Engineer: Which surface of the target, a NERD domain-containing protein from Eubacteriales, does this minibinder cover?

The target sequence is MDYETKDKLFLVEYKNAKVQGAKKPEAFKPKDEKVLNKVAKKFYDSLHYLTLLGKEKPKEYVYILEYPYGDSSSRKMVRNRLKGKLPFTLQENIGKGKRLIEKVEVLSIAEWNANDQYGKFPIRPCE

The starting binder is EEEFEVEVEVDENGFLVYEISAPNGNRWELTAPRSSTVVFSLDFPADPDADVVSFVIVIIESLRQ

Analyst: Mainly two strands. Binder residues 53 to 61 pair backbone to backbone with the target's Lys8 to Asn16, while binder residues 27 to 31 pair with its Pro122 to Cys126. Several side chains gather around the target's Tyr14 and Phe121. All structures and outcomes here are computed predictions, with no assay behind them.

Engineer: With the starting binder as the reference, how do P33K, F55E and E61A alter the interaction?

Analyst: The predicted interaction is greatly diminished, and the mutant cannot be placed reliably. Binder Pro33 and Phe55 originally cover target Phe121 and Tyr14, and binder Glu61 forms a salt bridge with target Lys120. Putting charges against those rings while removing the bridge plausibly explains the loss.

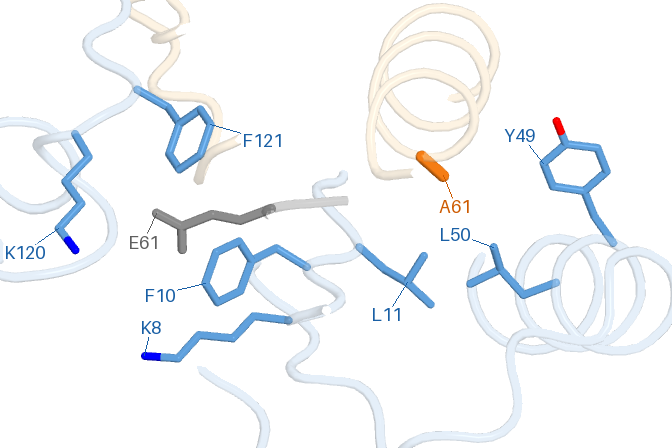
E61A laid onto the reference pose, with the old side chain gray, the new one orange, and target residues including Lys8, Lys120 and Phe121 blue. Throughout, dashed lines are the polar contacts of just the one model drawn; some don't hold up in repeat predictions, and the text doesn't count them.

Engineer: After L42P, V58I and L63R, does the binder bind more or less avidly?

Analyst: More avidly, the prediction says, and this mutant becomes the reference. Binder Ile58 keeps valine's contacts with target Leu11 and Leu50 and also reaches Tyr49. That fuller hydrophobic packing is the likeliest reason, since binder Pro42 makes no lasting contact and Arg63 sits near a like charge, target Lys8.

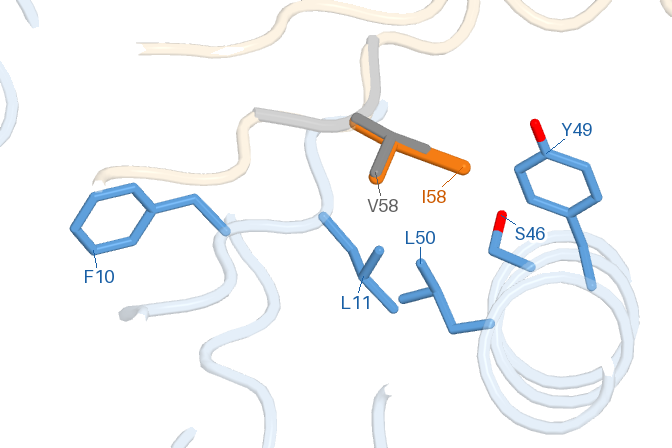
V58I with target Leu11, Tyr49 and Leu50.

Engineer: Are A32W, F55L and V56W harmful or helpful?

Analyst: Very harmful, as modelled, with no dependable placement. Tryptophan may not fit where binder Ala32 meets target Phe121, and leucine removes the aromatic partner of target Tyr14. The individual effects cannot be separated.

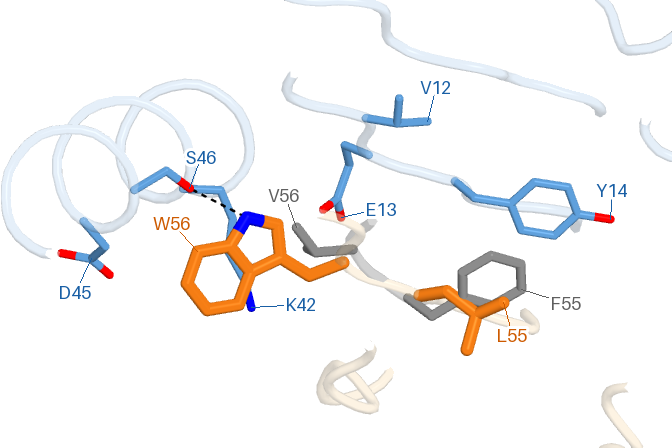
V56W and F55L with target Tyr14, Lys42 and Ser46.

Engineer: What do W28M, S54V and E61L do to the interaction?

Analyst: It is predicted to weaken, and the binder shifts. Binder Met28 still touches target Tyr14 and Ile123 but lacks tryptophan's hydrogen bond and wider reach. Valine cannot reproduce serine's hydrogen bonds to target Glu13 and Lys15, and leucine loses the bridge to target Lys120. These polar losses probably add up.

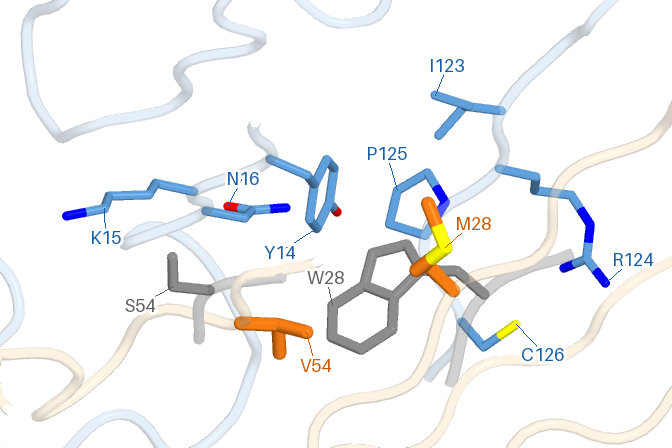
W28M and S54V with target Tyr14, Lys15 and Ile123.

Engineer: Is binding more or less avid with V56W, R63Q and R64N?

Analyst: Neither; predicted binding looks about the same, so the reference stays. Binder Trp56 adds a hydrogen bond to target Ser46, and binder Gln63 rests against target Lys6, Asp7 and Lys8 without arginine's charge. Binder Asn64 only grazes the target. These contacts don't explain the lack of gain.

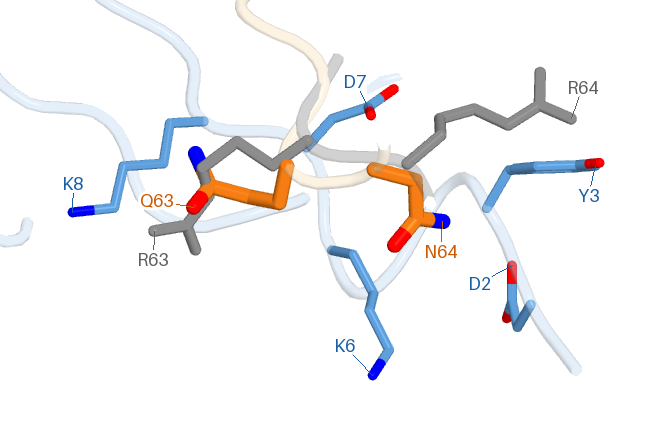
R63Q and R64N with target Tyr3, Lys6, Asp7 and Lys8.

Engineer: Do S36M, E61M and R64K help or harm?

Analyst: They harm predicted binding severely. Both methionines touch target Phe121, but binder Ala32 loses that ring, and the bridge to target Lys120 disappears. Binder residue 64 stays clear of the target. Lost charge pairing and crowding around the ring may both contribute.

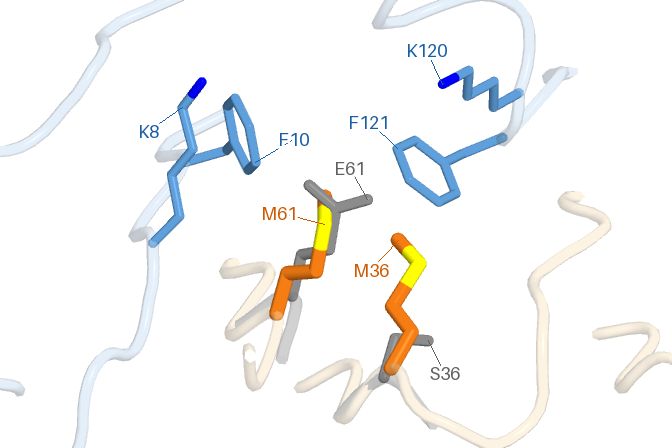
E61M and S36M with target Phe10, Lys120 and Phe121.

Engineer: How does the interaction respond to N26R, V52A and I57P?

Analyst: It is diminished in the prediction. Proline has no amide hydrogen, and binder residue 57 loses its backbone bond to target Val12, which may be why the binder moves. Binder Ala52 gives up valine's contact with target Phe28, while binder Arg26 keeps asparagine's contacts and adds target Gly21.

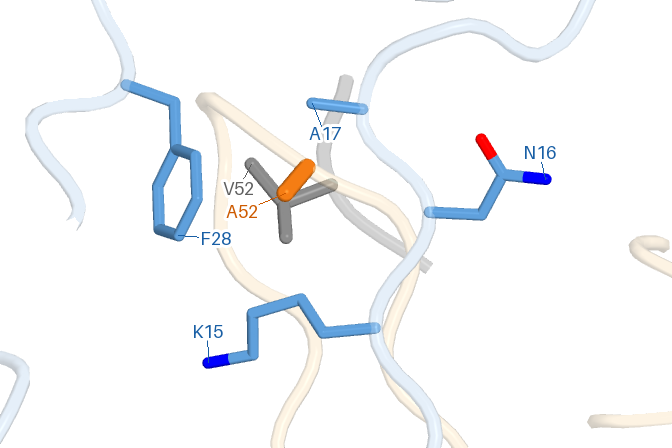
V52A with target Lys15, Ala17 and Phe28.

Engineer: After V53A, S54I and I60V, is binding more or less avid?

Analyst: Less avid, by the computation. The backbone bond from binder residue 53 to target Asn16 goes. Binder Ile54 and Val60 now pair with target Tyr14 and Lys8, formerly the partners of binder residues 55 and 61. The strand appears to slip by one residue into a less suitable register.

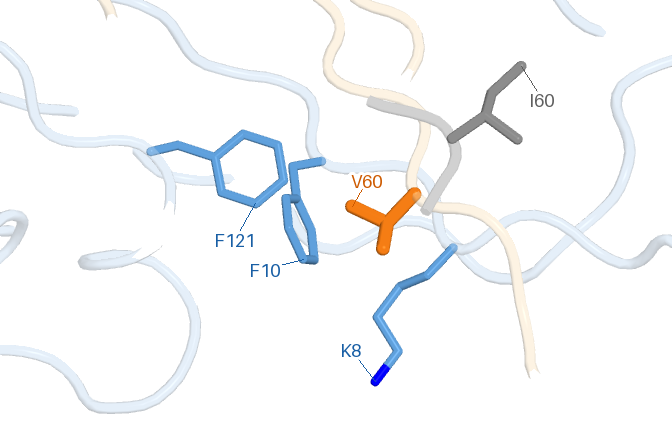
I60V with target Lys8, Phe10 and Phe121, the old binder laid onto the new pose.

Engineer: Is S36Q with S62A harmful or helpful?

Analyst: Harmful, the prediction suggests. Binder Ala62 lacks the hydroxyl that hydrogen-bonds to target Asp7. Binder Gln36 still meets target Phe121, so the missing bond is the more visible explanation, though glutamine's bulk could matter too.

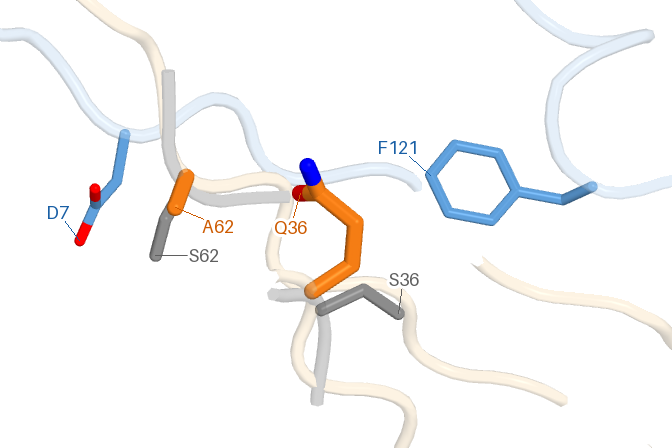
S36Q and S62A with target Asp7 and Phe121.

Engineer: How do A50E and V52A alter the interaction?

Analyst: They leave the predicted interaction essentially unaltered, and neither is kept. Binder Glu50 gains a salt bridge to target Lys15 and touches target Phe28, which binder residue 52 no longer reaches as alanine. One substitution may compensate for the other.

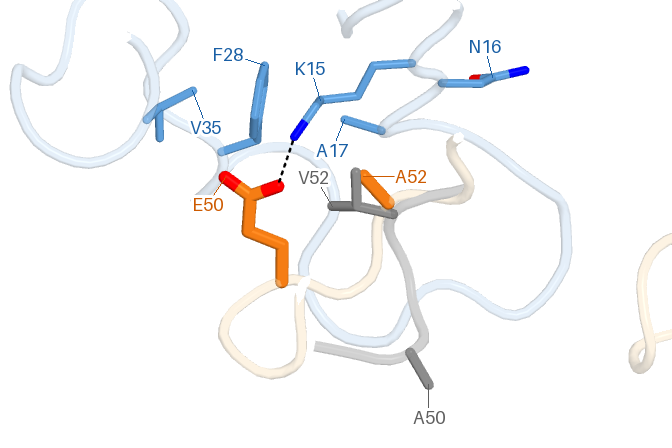
V52A and A50E with target Lys15, Ala17 and Phe28.

Engineer: With W28L and I57L, does the binder hold more or less avidly?

Analyst: More avidly, as modelled, making this mutant the reference. Binder Leu57 keeps the backbone bond to target Val12 and now nestles against that residue too. Binder Leu28 retains only target Tyr14 from tryptophan's broad footprint, while binder Asp43 gains a salt bridge to target Lys15. A closer strand fit and that bridge may outweigh the lost contacts, but neither substitution can be credited alone.

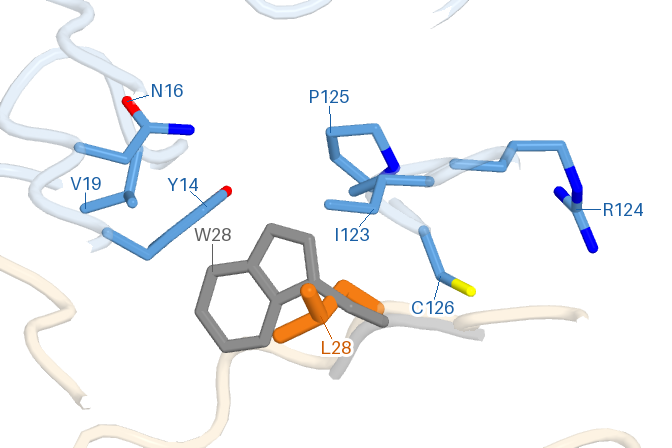
W28L with target Tyr14, Val19, Ile123 and Pro125.

Engineer: Are N26D, V52A and S62P helpful or harmful?

Analyst: Very harmful, according to the prediction. Binder Asp26 loses target Val19, binder Ala52 loses target Phe28, and binder Pro62 loses the hydrogen bond to target Asp7. Proline may also distort the strand, and the bridge from binder Asp43 to target Lys15 breaks.

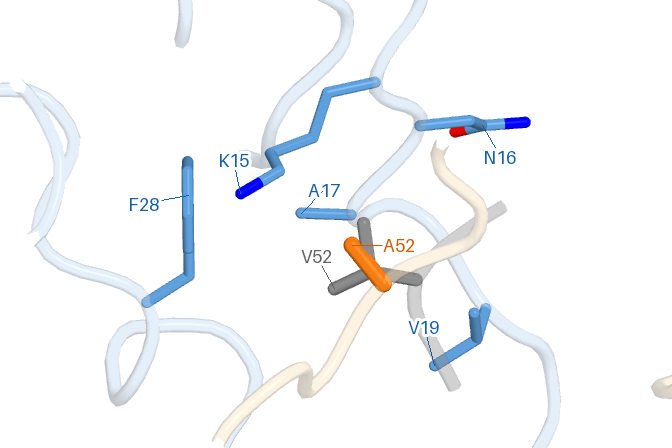
V52A with target Lys15, Ala17, Val19 and Phe28.

Engineer: What happens to the interaction with S36A and V52A?

Analyst: It is predicted to weaken sharply. Binder Ala36 still touches target Phe121, but binder Ala52 keeps only target Ala17, dropping Lys15 and Phe28. Binder Asp43 also loses its bridges to target Lys15 and Lys42, suggesting that the loop rearranges.

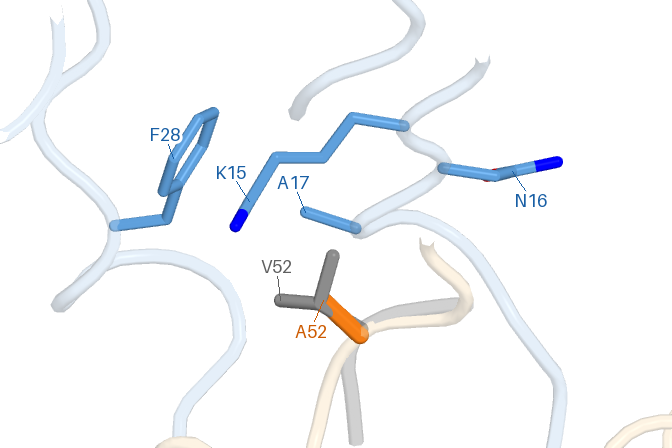
V52A with target Lys15, Asn16, Ala17 and Phe28.

Engineer: After S21T, S36A and V52A, is binding more or less avid?

Analyst: Less avid than the reference, as computed. Binder Ala36 keeps target Phe121, while binder Ala52 again misses target Phe28 and binder Asp43 loses its bridges. The drop is milder with S21T included, although binder residue 21 has no stable target contact to explain that.

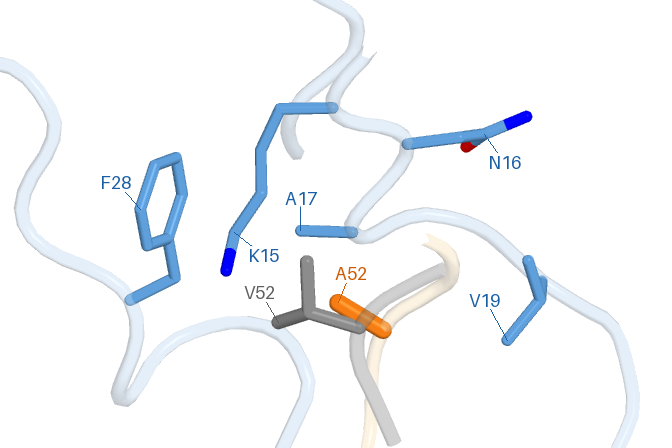
V52A beside target Lys15, Ala17, Val19 and Phe28.

Engineer: Do V52A and L57P harm or help?

Analyst: They do great harm to modelled binding. Binder Pro57 loses both the backbone bond and the packing with target Val12, meeting target Lys42 instead as the binder shifts. Binder Ala52 still reaches target Phe28 here, so interrupted strand pairing seems the likelier cause.

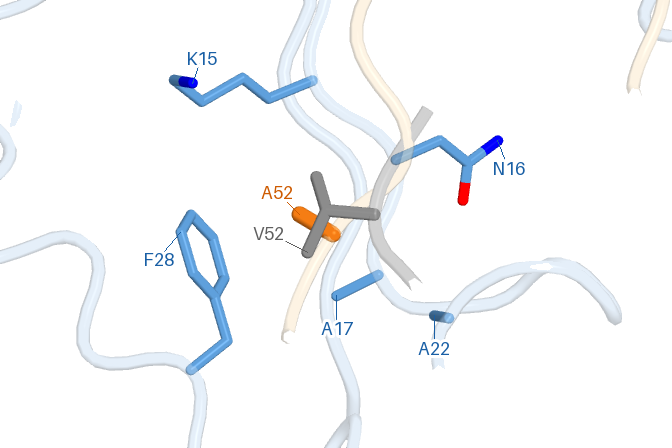
V52A with target Ala17, Ala22 and Phe28.

Engineer: How do S41G and V52A change the interaction?

Analyst: The computed interaction is greatly diminished. Binder residue 41 has no persistent target contact either way, but glycine could loosen its strand. Nearby, binder Asp43 loses its bridges to target Lys15 and Lys42, and binder Ala52 falls short of target Phe28.

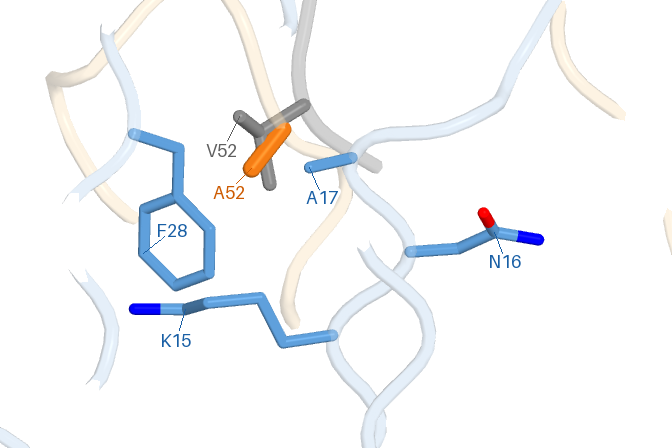
V52A beside target Lys15, Ala17 and Phe28.

Engineer: After V53L, L57W and I59A, does the binder bind more or less avidly?

Analyst: Far less avidly, in the prediction. All three positions keep their backbone bonds, but binder Ala59 loses target Trp112 and Phe121, and binder Leu53 loses target Val19. Binder Trp57 reaches target Trp112 and Ile123, yet binder Leu30, Ala32 and Ser36 all come away from Phe121. Bulk at 57 apparently cannot replace the packing at 59.

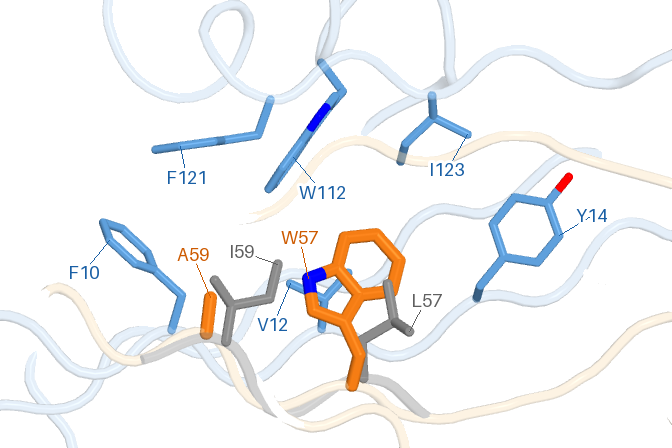
I59A and L57W with target Phe10, Val12, Trp112 and Phe121.

Engineer: Which design is best overall?

Analyst: The one carrying W28L, L42P, I57L, V58I and L63R. It is predicted to bind far better than the starting binder, with a confidently modelled interface.

Its sequence is EEEFEVEVEVDENGFLVYEISAPNGNRLELTAPRSSTVVFSPDFPADPDADVVSFVLIIIESRRQ

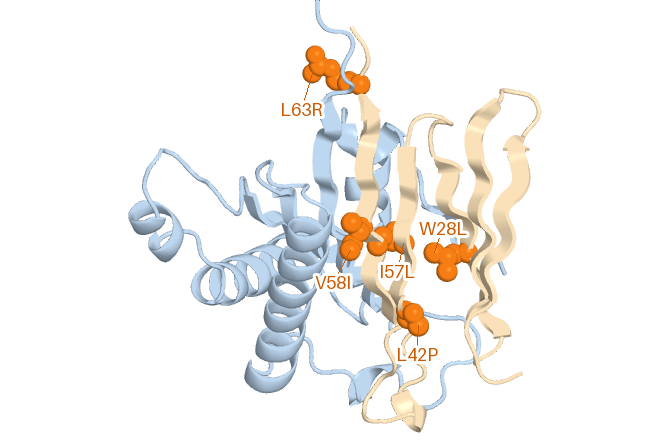
The whole final complex, with the target pale blue, the binder pale orange and the side chains that differ from the start as orange spheres.

Engineer: What does this target want from a binder?

Analyst: The predictions favor an unbroken strand at binder positions 53 to 61, supported by strand pairing at 27 to 31. They favor hydrophobic side chains of matching size: binder Val53 and Phe55 against target Tyr14, Leu57 against target Val12, Ile58 against target Leu11, Tyr49 and Leu50, and Ile59 among target Phe10, Trp112 and Phe121. Leucine suffices at binder position 28, at least alongside Leu57, and compact binder residues at 32, 33 and 36 suit target Phe121.

Among polar contacts, they favor binder Asp43 near target Lys15 and Lys42, Ser54 bonded to target Lys15, and Ser62 bonded to target Asp7. Every mutant replacing binder Glu61 fares worse. Valine is the safer choice at binder position 52, where alanine breaks even only alongside A50E.

The predictions disfavor proline at binder positions 57 and 62, new charges against the target's aromatic rings, and shrinking binder Ile59. Because the substitutions come in groups, each of these preferences remains an inference.